Researcher: The site on this DUF86 domain-containing protein from Gammaproteobacteria mixes nonpolar helical surface with exposed backbone and scattered charges. How does a minibinder cover the greasy part while satisfying the polar groups around it?

The target sequence is: MVEDVVRNKIRSLMRSLERVRTKIPASADALANDVDLQDIVVINLERAVQQAVDIATYVIADHGLRAPSGMADGFRILSEQGWISDATASSMRAATGFRNIAVHEYDKLNWQIVYAIGTVHLDDFRRYVAELNESSAIRL

The starting binder is: MSKKEEASDIVAAIVYLVLFKGHDYDVVKPRMDGLSPEAQEQVKKMVDFAKENFDKDLSDEENEKAFKEFQELADEFLKLVLKDLENQ

Folding the sequences together gives this model.
Amino acid sequence: MVEDVVRNKIRSLMRSLERVRTKIPASADALANDVDLQDIVVINLERAVQQAVDIATYVIADHGLRAPSGMADGFRILSEQGWISDATASSMRAATGFRNIAVHEYDKLNWQIVYAIGTVHLDDFRRYVAELNESSAIRL
Amino acid sequence: MSKKEEASDIVAAIVYLVLFKGHDYDVVKPRMDGLSPEAQEQVKKMVDFAKENFDKDLSDEENEKAFKEFQELADEFLKLVLKDLENQ
């Protein structure tokens, strides 16, 4: 069922966030100097962003709305419907920029930005999920 | 905490605010008091860049390019902050 698919994606997203929370080191400099932690943190942040995008795509399609033109557009469509706030949409759109660099040009990542995503921005992922759960976008 | 670690922490906090909290001078302003004029000017460049590029619809390719350019501004900011801390 549709809400079961979304719930499973949310669980997977939350698991990735927990891996980041437990593995993120004490400082951005420590992250910049530890290739193993870099790999663990980046793959789990990439997975979290992808799950957030997949949730948006699934919800948009389920409501018969226009197809997103790219990952960032999915979050904009959700905010246009009032299902997430403009602030949440803006934060999630910025995370797609990170994800694209992580996939295509890993050696170009700025570790201060990755650290910020892996520490303070984790709350933005949680807010995204919470706002969707409180909205009418996920029918039951 | 080393000067390098301190600089990295300052940069991480400010880039978070610039990228994820509305691309807003007012949000960043309280954290600028301890920065040199050169470092403050770099923060303003980062805010202006984020407003110009991340408040509009971009394709995935355009967004990746803009984010990469923002990262270069953040790399320069790190150099300035480290220089300032090393001169204290």
């Amino acid at each position: 069922m549709v809400e079961d698919v979304v719930r499973n994606k949310i669980r997977s997203l939350m698991r990735s966030l927990e891996r980041v929370r437990t593995k993120i080191p004490a400082s951005a400099d420590a992250l910049a100097n530890d290739v193993d932690l870099q790999d663990i943190v980046v793959i789990n942040l990439e997975r979290a962003v992808q799950q957030a995008v997949d949730i948006a795509t699934y919800v948009i399609a389920d409501h018969g709305l226009r197809a997103p033109s790219g990952m960032a557009d999915g979050f904009r469509i959700l905010s246009e419907q009032g299902w997430i706030s403009d602030a949440t949409a803006s934060s999630m759109r910025a995370a797609t920029g990170f994800r694209n660099i992580a996939v295509h040009e890993y050696d170009k990542l700025n570790w201060q930005i990755v650290y910020a995503i892996g520490t303070v921005h984790l709350d933005d992922f949680r807010r995204y999920v919470a706002e969707l759960n409180e909205s009418s976008a996920i029918r039951l | 905490m080393s000067k390098k670690e301190e600089a990295s922490d300052i940069v991480a906090a400010i880039v978070y605010l610039v990228l994820f909290k509305g691309h807003d001078y007012d949000v960043v302003k309280p954290r600028m008091d301890g920065l040199s004029p050169e470092a403050q000017e770099q923060v303003k460049k980062m805010v202006d860049f984020a407003k110009e590029n991340f408040d509009k619809d971009l394709s995935d390719e355009e967004n990746e390019k803009a984010f990469k350019e923002f990262q270069e501004l953040a790399d320069e900011f790190l150099k300035l902050v480290l220089k300032d801390l090393e001169n204290q």

Modeller: Mainly with its first and fourth helices. All structures and outcomes here are computed, with no measured affinities behind them. Each candidate makes substitutions in the best design so far and is compared with it.

Researcher: What does E64K do in the binder's fourth helix?

Modeller: Predicted binding is much weaker. Glu64 hydrogen-bonds to target His104 but lies near the like-charged Glu105. Lysine forms a salt bridge with that glutamate, yet leaves the histidine and moves against target Ile101, which binder Phe67 stops touching. Disturbing that packing may outweigh the new charge pair.

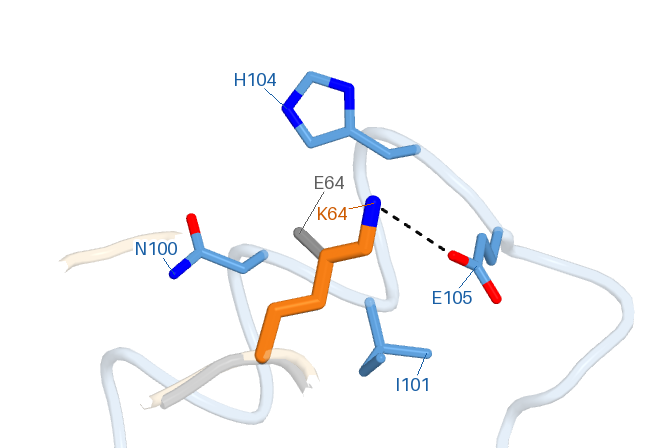
E64K, with the old side chain gray, the new one orange, and target Asn100, Ile101, His104 and Glu105 blue. Only one of the repeated predictions is pictured each time, with dashes for its possible hydrogen bonds; some don't hold up in repeat predictions, and the text doesn't count them.

Researcher: And A12S with K68L?

Modeller: The pair is predicted to be beneficial, and both carry forward. In the first helix, Ser12 keeps alanine's contact with target Gln112 and adds hydrogen bonds to the target backbone at Gln112 and Ala116. In the fourth, Leu68 trades a salt bridge with target Glu105 for packing against target Ile101 and Lys108. Either change could supply the gain.

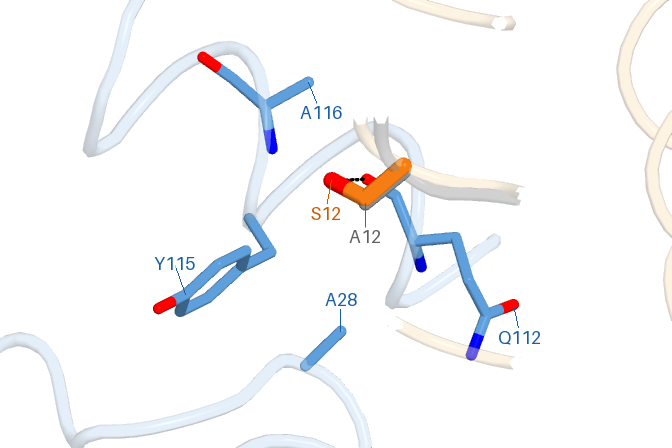
A12S beside target Ala28, Gln112, Tyr115 and Ala116.

Researcher: What about Y16R and F20L in the first helix?

Modeller: That candidate is predicted to bind far worse. Arg16 loses tyrosine's contacts with target His121 and Asp124, though it bonds to Thr119. Phe20 lies against target Ser91, Ala94, Ile117 and His121, whereas leucine reaches only Val120. The rings probably cover this surface better, but their contributions are not separated here.

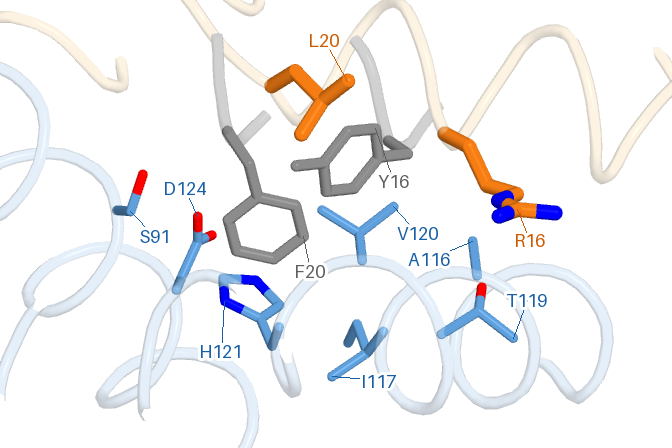
Y16R and F20L among target residues including Ser91, Ile117, Val120 and His121.

Researcher: How does E64F fare?

Modeller: It is predicted to be neutral, so Glu64 stays. Phenylalanine rests against target Asn100, Ile101, His104 and Glu105. Extra packing and relief of charge repulsion may offset the lost hydrogen bond to the histidine.

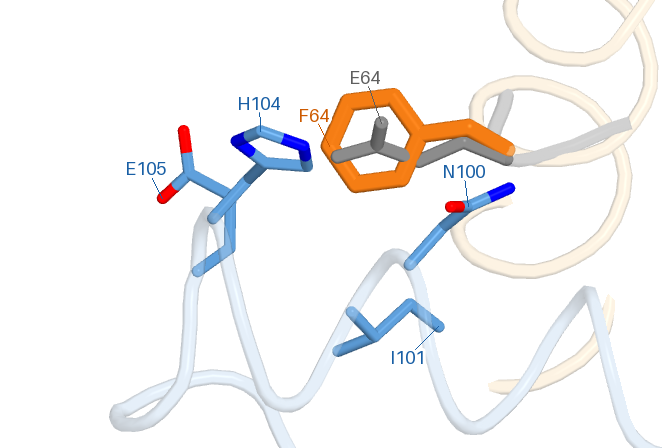
E64F beside target Asn100, Ile101, His104 and Glu105.

Researcher: What happens with R31Y and F67K?

Modeller: Predicted binding is far weaker, and no reliable bound arrangement emerges. Arg31, in the binder's second helix, has no stable target contact, while Phe67, in the fourth, sits on target Gly97, Phe98, Ile101 and Ile113. Putting a charge on that nonpolar patch is the likelier cause, though neither substitution is isolated.

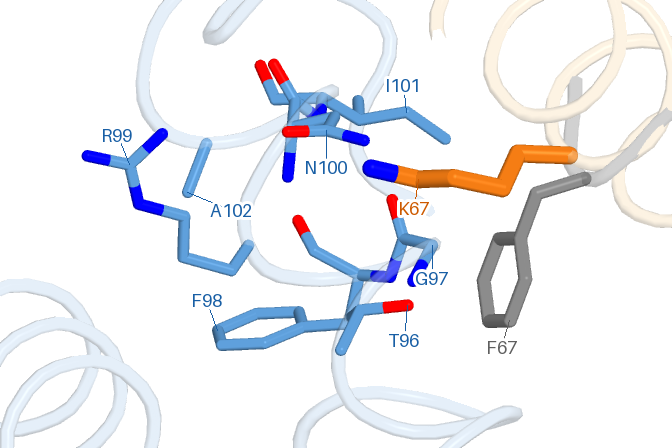
F67K laid onto the earlier design's pose, with target residues including Gly97, Phe98 and Ile101.

Researcher: And D60Q, early in the fourth helix?

Modeller: It is computed to be strongly unfavorable. Asp60 fits against target Gly70, hydrogen-bonds to the backbone of target Met71, and bonds through its own backbone to target Asn100. The glutamine variant cannot be placed with confidence, so a preference for a short, acidic side chain is only an inference.

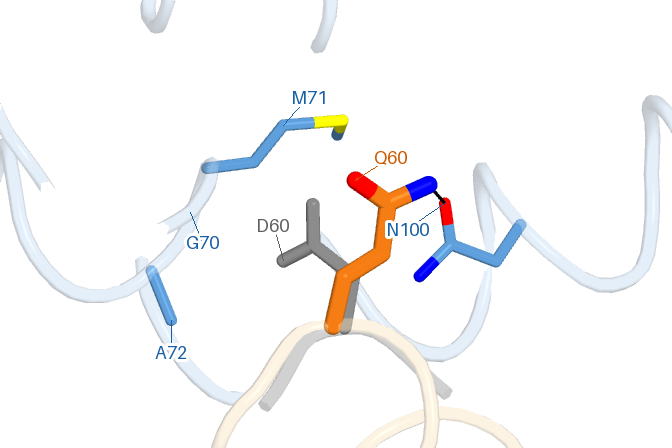
D60Q with target Gly70, Met71, Ala72 and Asn100.

Researcher: What does E64L give?

Modeller: Predicted binding is about the same, and leucine is not adopted. It contacts target Asn100 and Ile101 while giving up His104, which suggests that glutamate's hydrogen bond there is dispensable.

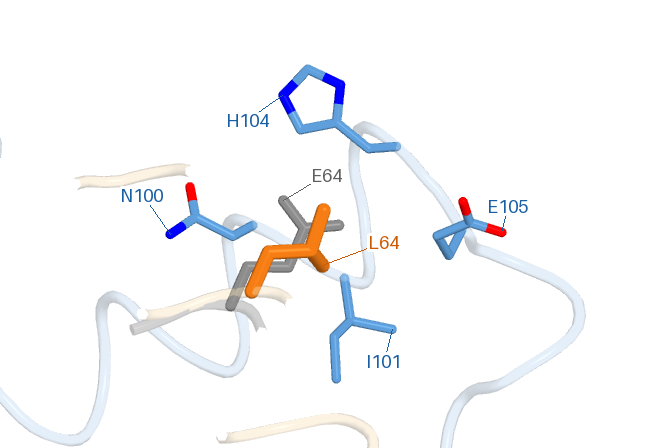
E64L near target Asn100, Ile101, His104 and Glu105.

Researcher: How about L68A with F70D, both in the fourth helix?

Modeller: Together they are predicted to be highly deleterious. Leu68 covers target Ile101 and Lys108, and Phe70 covers target Ile113. Their replacements only graze the isoleucines. Lost nonpolar packing and a carboxylate beside a greasy residue could both contribute.

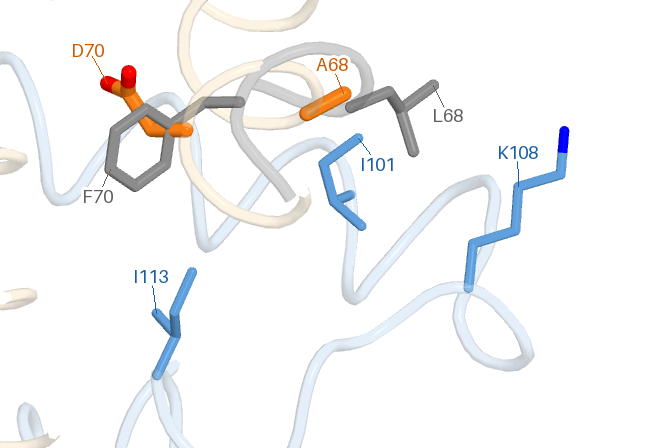
L68A and F70D with target Ile101, Lys108 and Ile113.

Researcher: And S12N?

Modeller: This candidate is predicted to bind much worse. Asparagine keeps the hydrogen bond to the backbone of target Ala116 and leans on Tyr115, but loses serine's contacts with target Gln112. Binder Tyr16 also loses its bond to target Asp124. The spot may suit only a small side chain.

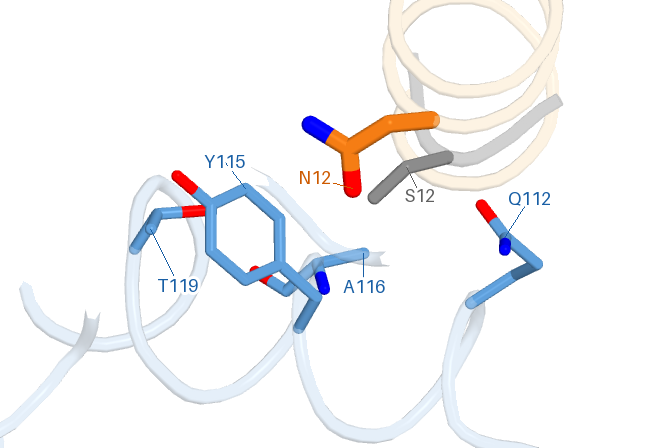
S12N beside target Gln112, Tyr115, Ala116 and Thr119.

Researcher: What about D9N, in the first helix?

Modeller: Predicted binding is stronger, so Asn9 joins Ser12 and Leu68 in the best design so far. The contacts do not explain it: aspartate and asparagine both just brush target Ser27 and Ala28, and hydrogen bonds to target Ser91, Ala116 and Asp124 disappear elsewhere. Removing negative charge in the vicinity of target Asp29 might help.

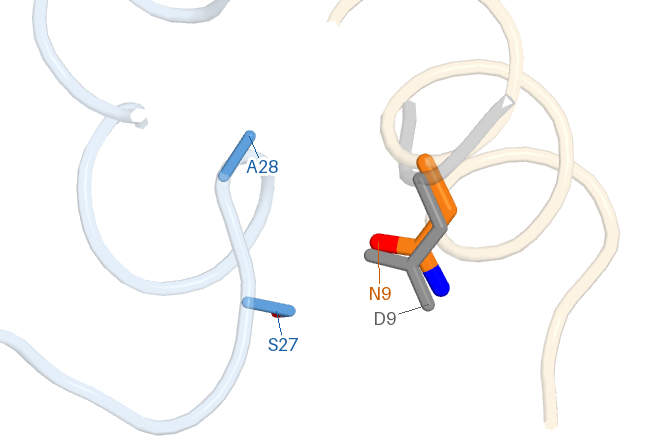
D9N with target Ser27 and Ala28.

Researcher: What does D75L do, further along the fourth helix?

Modeller: It is computed to be very unfavorable. Asp75 hydrogen-bonds to target Asn110, which leucine hardly reaches. A polar partner seems to matter here, even though binder Lys21 gains a salt bridge with target Asp124.

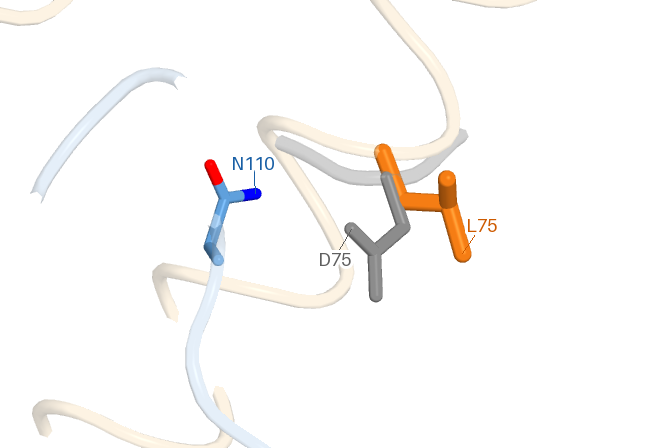
D75L beside target Asn110.

Researcher: And Y16R by itself?

Modeller: Predicted binding is much weaker. Arginine retains target Val120 and His121 but loses Ala116, and binder Leu19 comes off target Ile113. This substitution is thus costly even with binder Phe20 intact, plausibly because a ring suits the largely nonpolar surface better than a flexible cation.

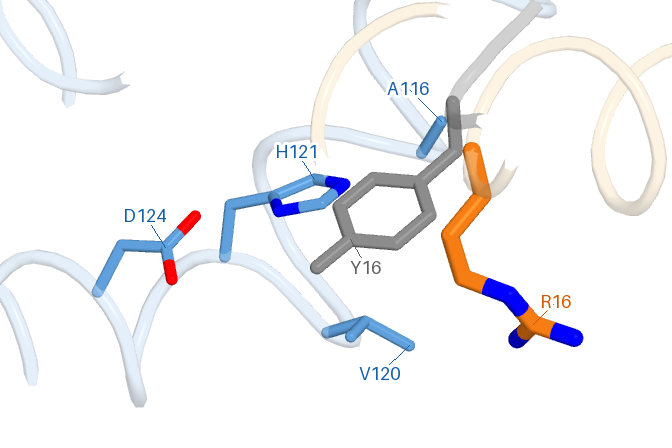
Y16R with target Ala116, Val120, His121 and Asp124.

Researcher: How does Q71R fare in the fourth helix?

Modeller: It is predicted to bind far worse, with no dependable model of the complex. Gln71 lies along a target loop, touching Leu109 and hydrogen-bonding to the backbone of Lys108 and Asn110. Its amide can both donate and accept hydrogen bonds, a role that arginine's longer, donor-only side chain probably cannot fill.

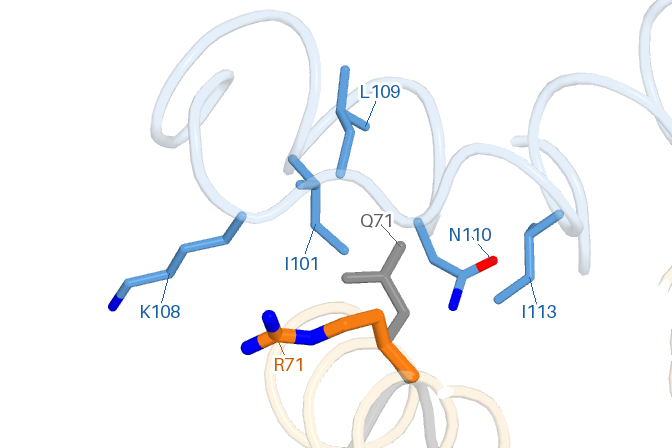
Q71R among target Ile101, Lys108, Leu109, Asn110 and Ile113.

Researcher: What about F54R, in the third helix?

Modeller: Predicted binding is weaker. Phe54 only skims target Arg93, and arginine likewise skims it and Ser90. Elsewhere, some hydrogen bonds appear, but binder Leu19 loses target Ile113 and binder Asp60 loses its bond to target Asn100. Bringing two arginines together may be costly, though the local contacts settle little.

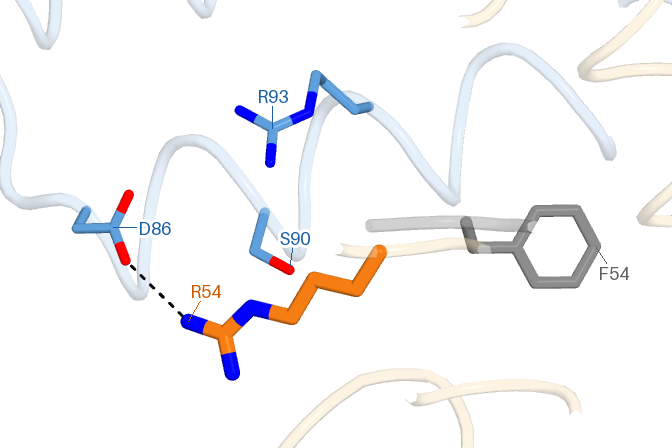
F54R near target Asp86, Ser90 and Arg93.

Researcher: And L19D with E64Q?

Modeller: The combination is predicted to be strongly deleterious. In the first helix, Asp19 gives up leucine's packing against target Ile113. Gln64 moves its hydrogen bond from target His104 to Glu105. Since binder position 64 tolerates other uncharged residues, Asp19 is the likelier cause, but that remains an inference.

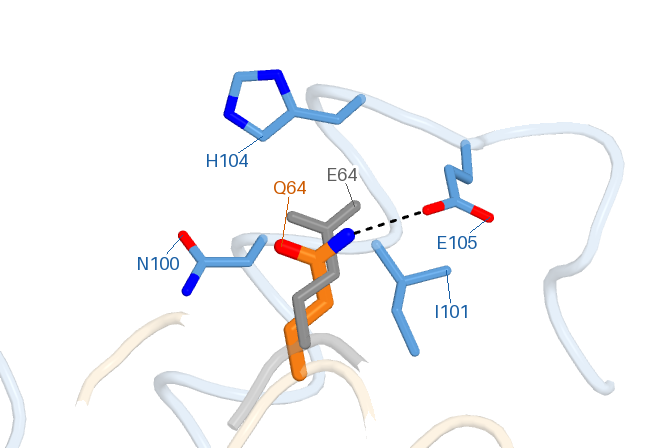
E64Q with target Asn100, Ile101, His104 and Glu105.

Researcher: What happens with F54L and F70Y?

Modeller: This candidate is predicted to bind much worse. Leu54 loses the faint contact with target Arg93, while Tyr70 still rests on target Ile113. Burying its hydroxyl could carry a penalty, but the contacts neither explain the large drop nor assign it to one substitution.

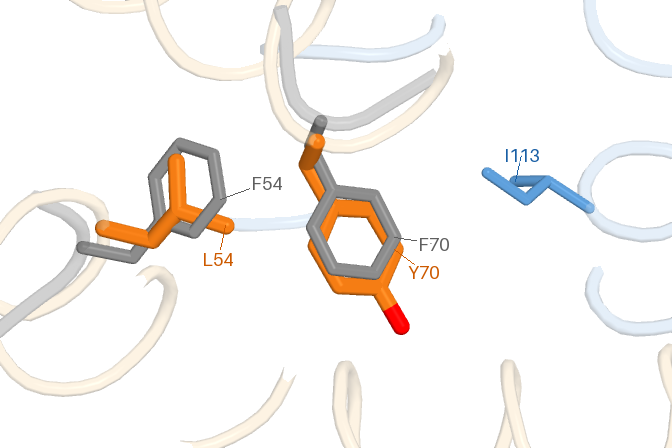
F70Y and F54L, with target Ile113.

Researcher: How does S12N behave now that the binder has Asn9?

Modeller: Again, predicted binding is far weaker. Asparagine exchanges serine's hold on target Gln112 for contacts with target Tyr115 and Ala116, and binder Tyr16 loses its packing on that alanine. The repeat supports the idea that space here is limited.

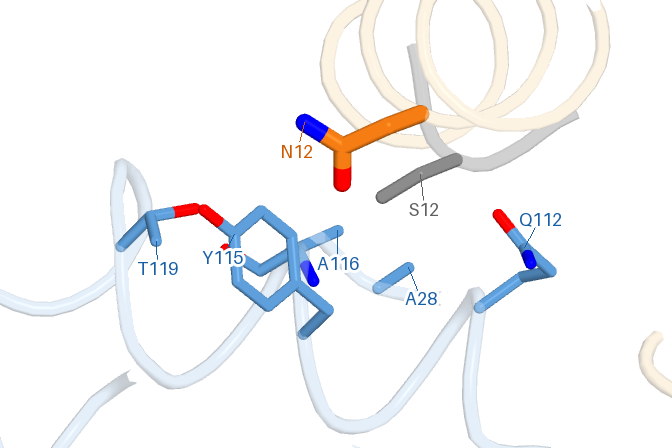
S12N among target Ala28, Gln112, Tyr115, Ala116 and Thr119.

Researcher: What about D60K?

Modeller: The charge reversal is computed to be highly unfavorable. Lysine leaves aspartate's place at target Gly70 and Met71 and bonds to target His104, which binder Glu64 loses. Taken with the glutamine result, this suggests that a short carboxylate fits that stretch of backbone, though length and charge are not distinguished.

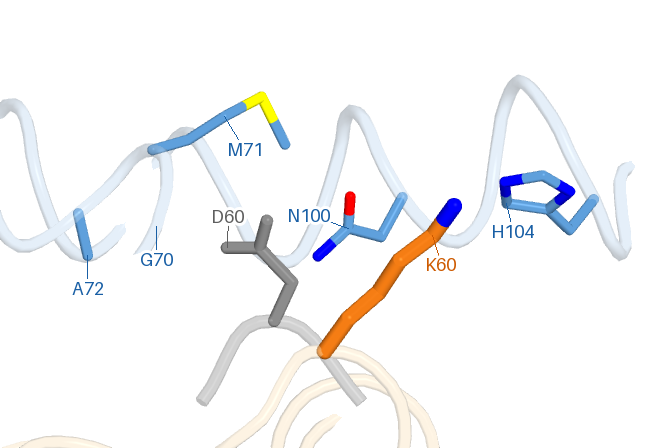
D60K with target Gly70, Met71, Ala72, Asn100 and His104.

Researcher: And N63M, in the fourth helix?

Modeller: It is predicted to bind better and is kept. Methionine trades asparagine's hydrogen bond to target Thr96 for packing against target Gly97. Glycine leaves room on a helix surface, which a flexible nonpolar chain may fill well. Binder Tyr16 and Lys21 also gain polar contacts with target Asp124.

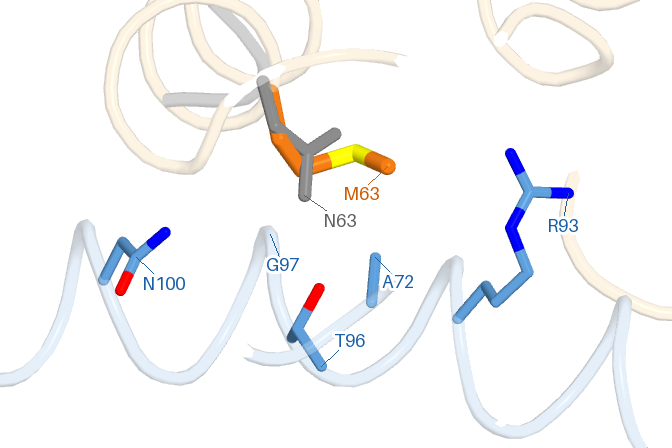
N63M near target Ala72, Arg93, Thr96, Gly97 and Asn100.

Researcher: Which design is best overall?

Modeller: The one carrying D9N, A12S, N63M and K68L. Its interface is modelled with confidence, and its predicted binding is far stronger than the starting binder's.

Its sequence is: MSKKEEASNIVSAIVYLVLFKGHDYDVVKPRMDGLSPEAQEQVKKMVDFAKENFDKDLSDEEMEKAFLEFQELADEFLKLVLKDLENQ

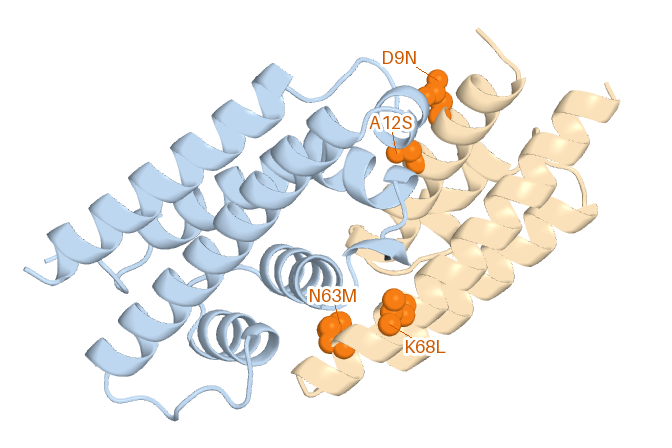
The final complex, with the target pale blue, the binder pale orange, and side chains that differ from the start as orange spheres.

Researcher: So what does this target want from a binder?

Modeller: The predictions favor a nonpolar center: binder Met63 and Phe67 over target Gly97, binder Leu19, Phe67 and Phe70 around target Ile113, and binder Leu68 on target Ile101. Aromatic rings at binder positions 16 and 20 cover the area around target His121. Of these, only positions 16 and 63 are supported by single substitutions.

Around that center, they favor closely fitted polar groups on the binder: Asp60 and Gln71 against target backbone, Asp75 at target Asn110, a small residue such as serine at 12, and uncharged asparagine at 9. Binder position 64 accepts glutamate, leucine or phenylalanine. They disfavor new charges on the nonpolar patches, longer side chains at 12, 60 and 71, leucine at 75, and positive charge at 54 or 64, even where it makes a salt bridge.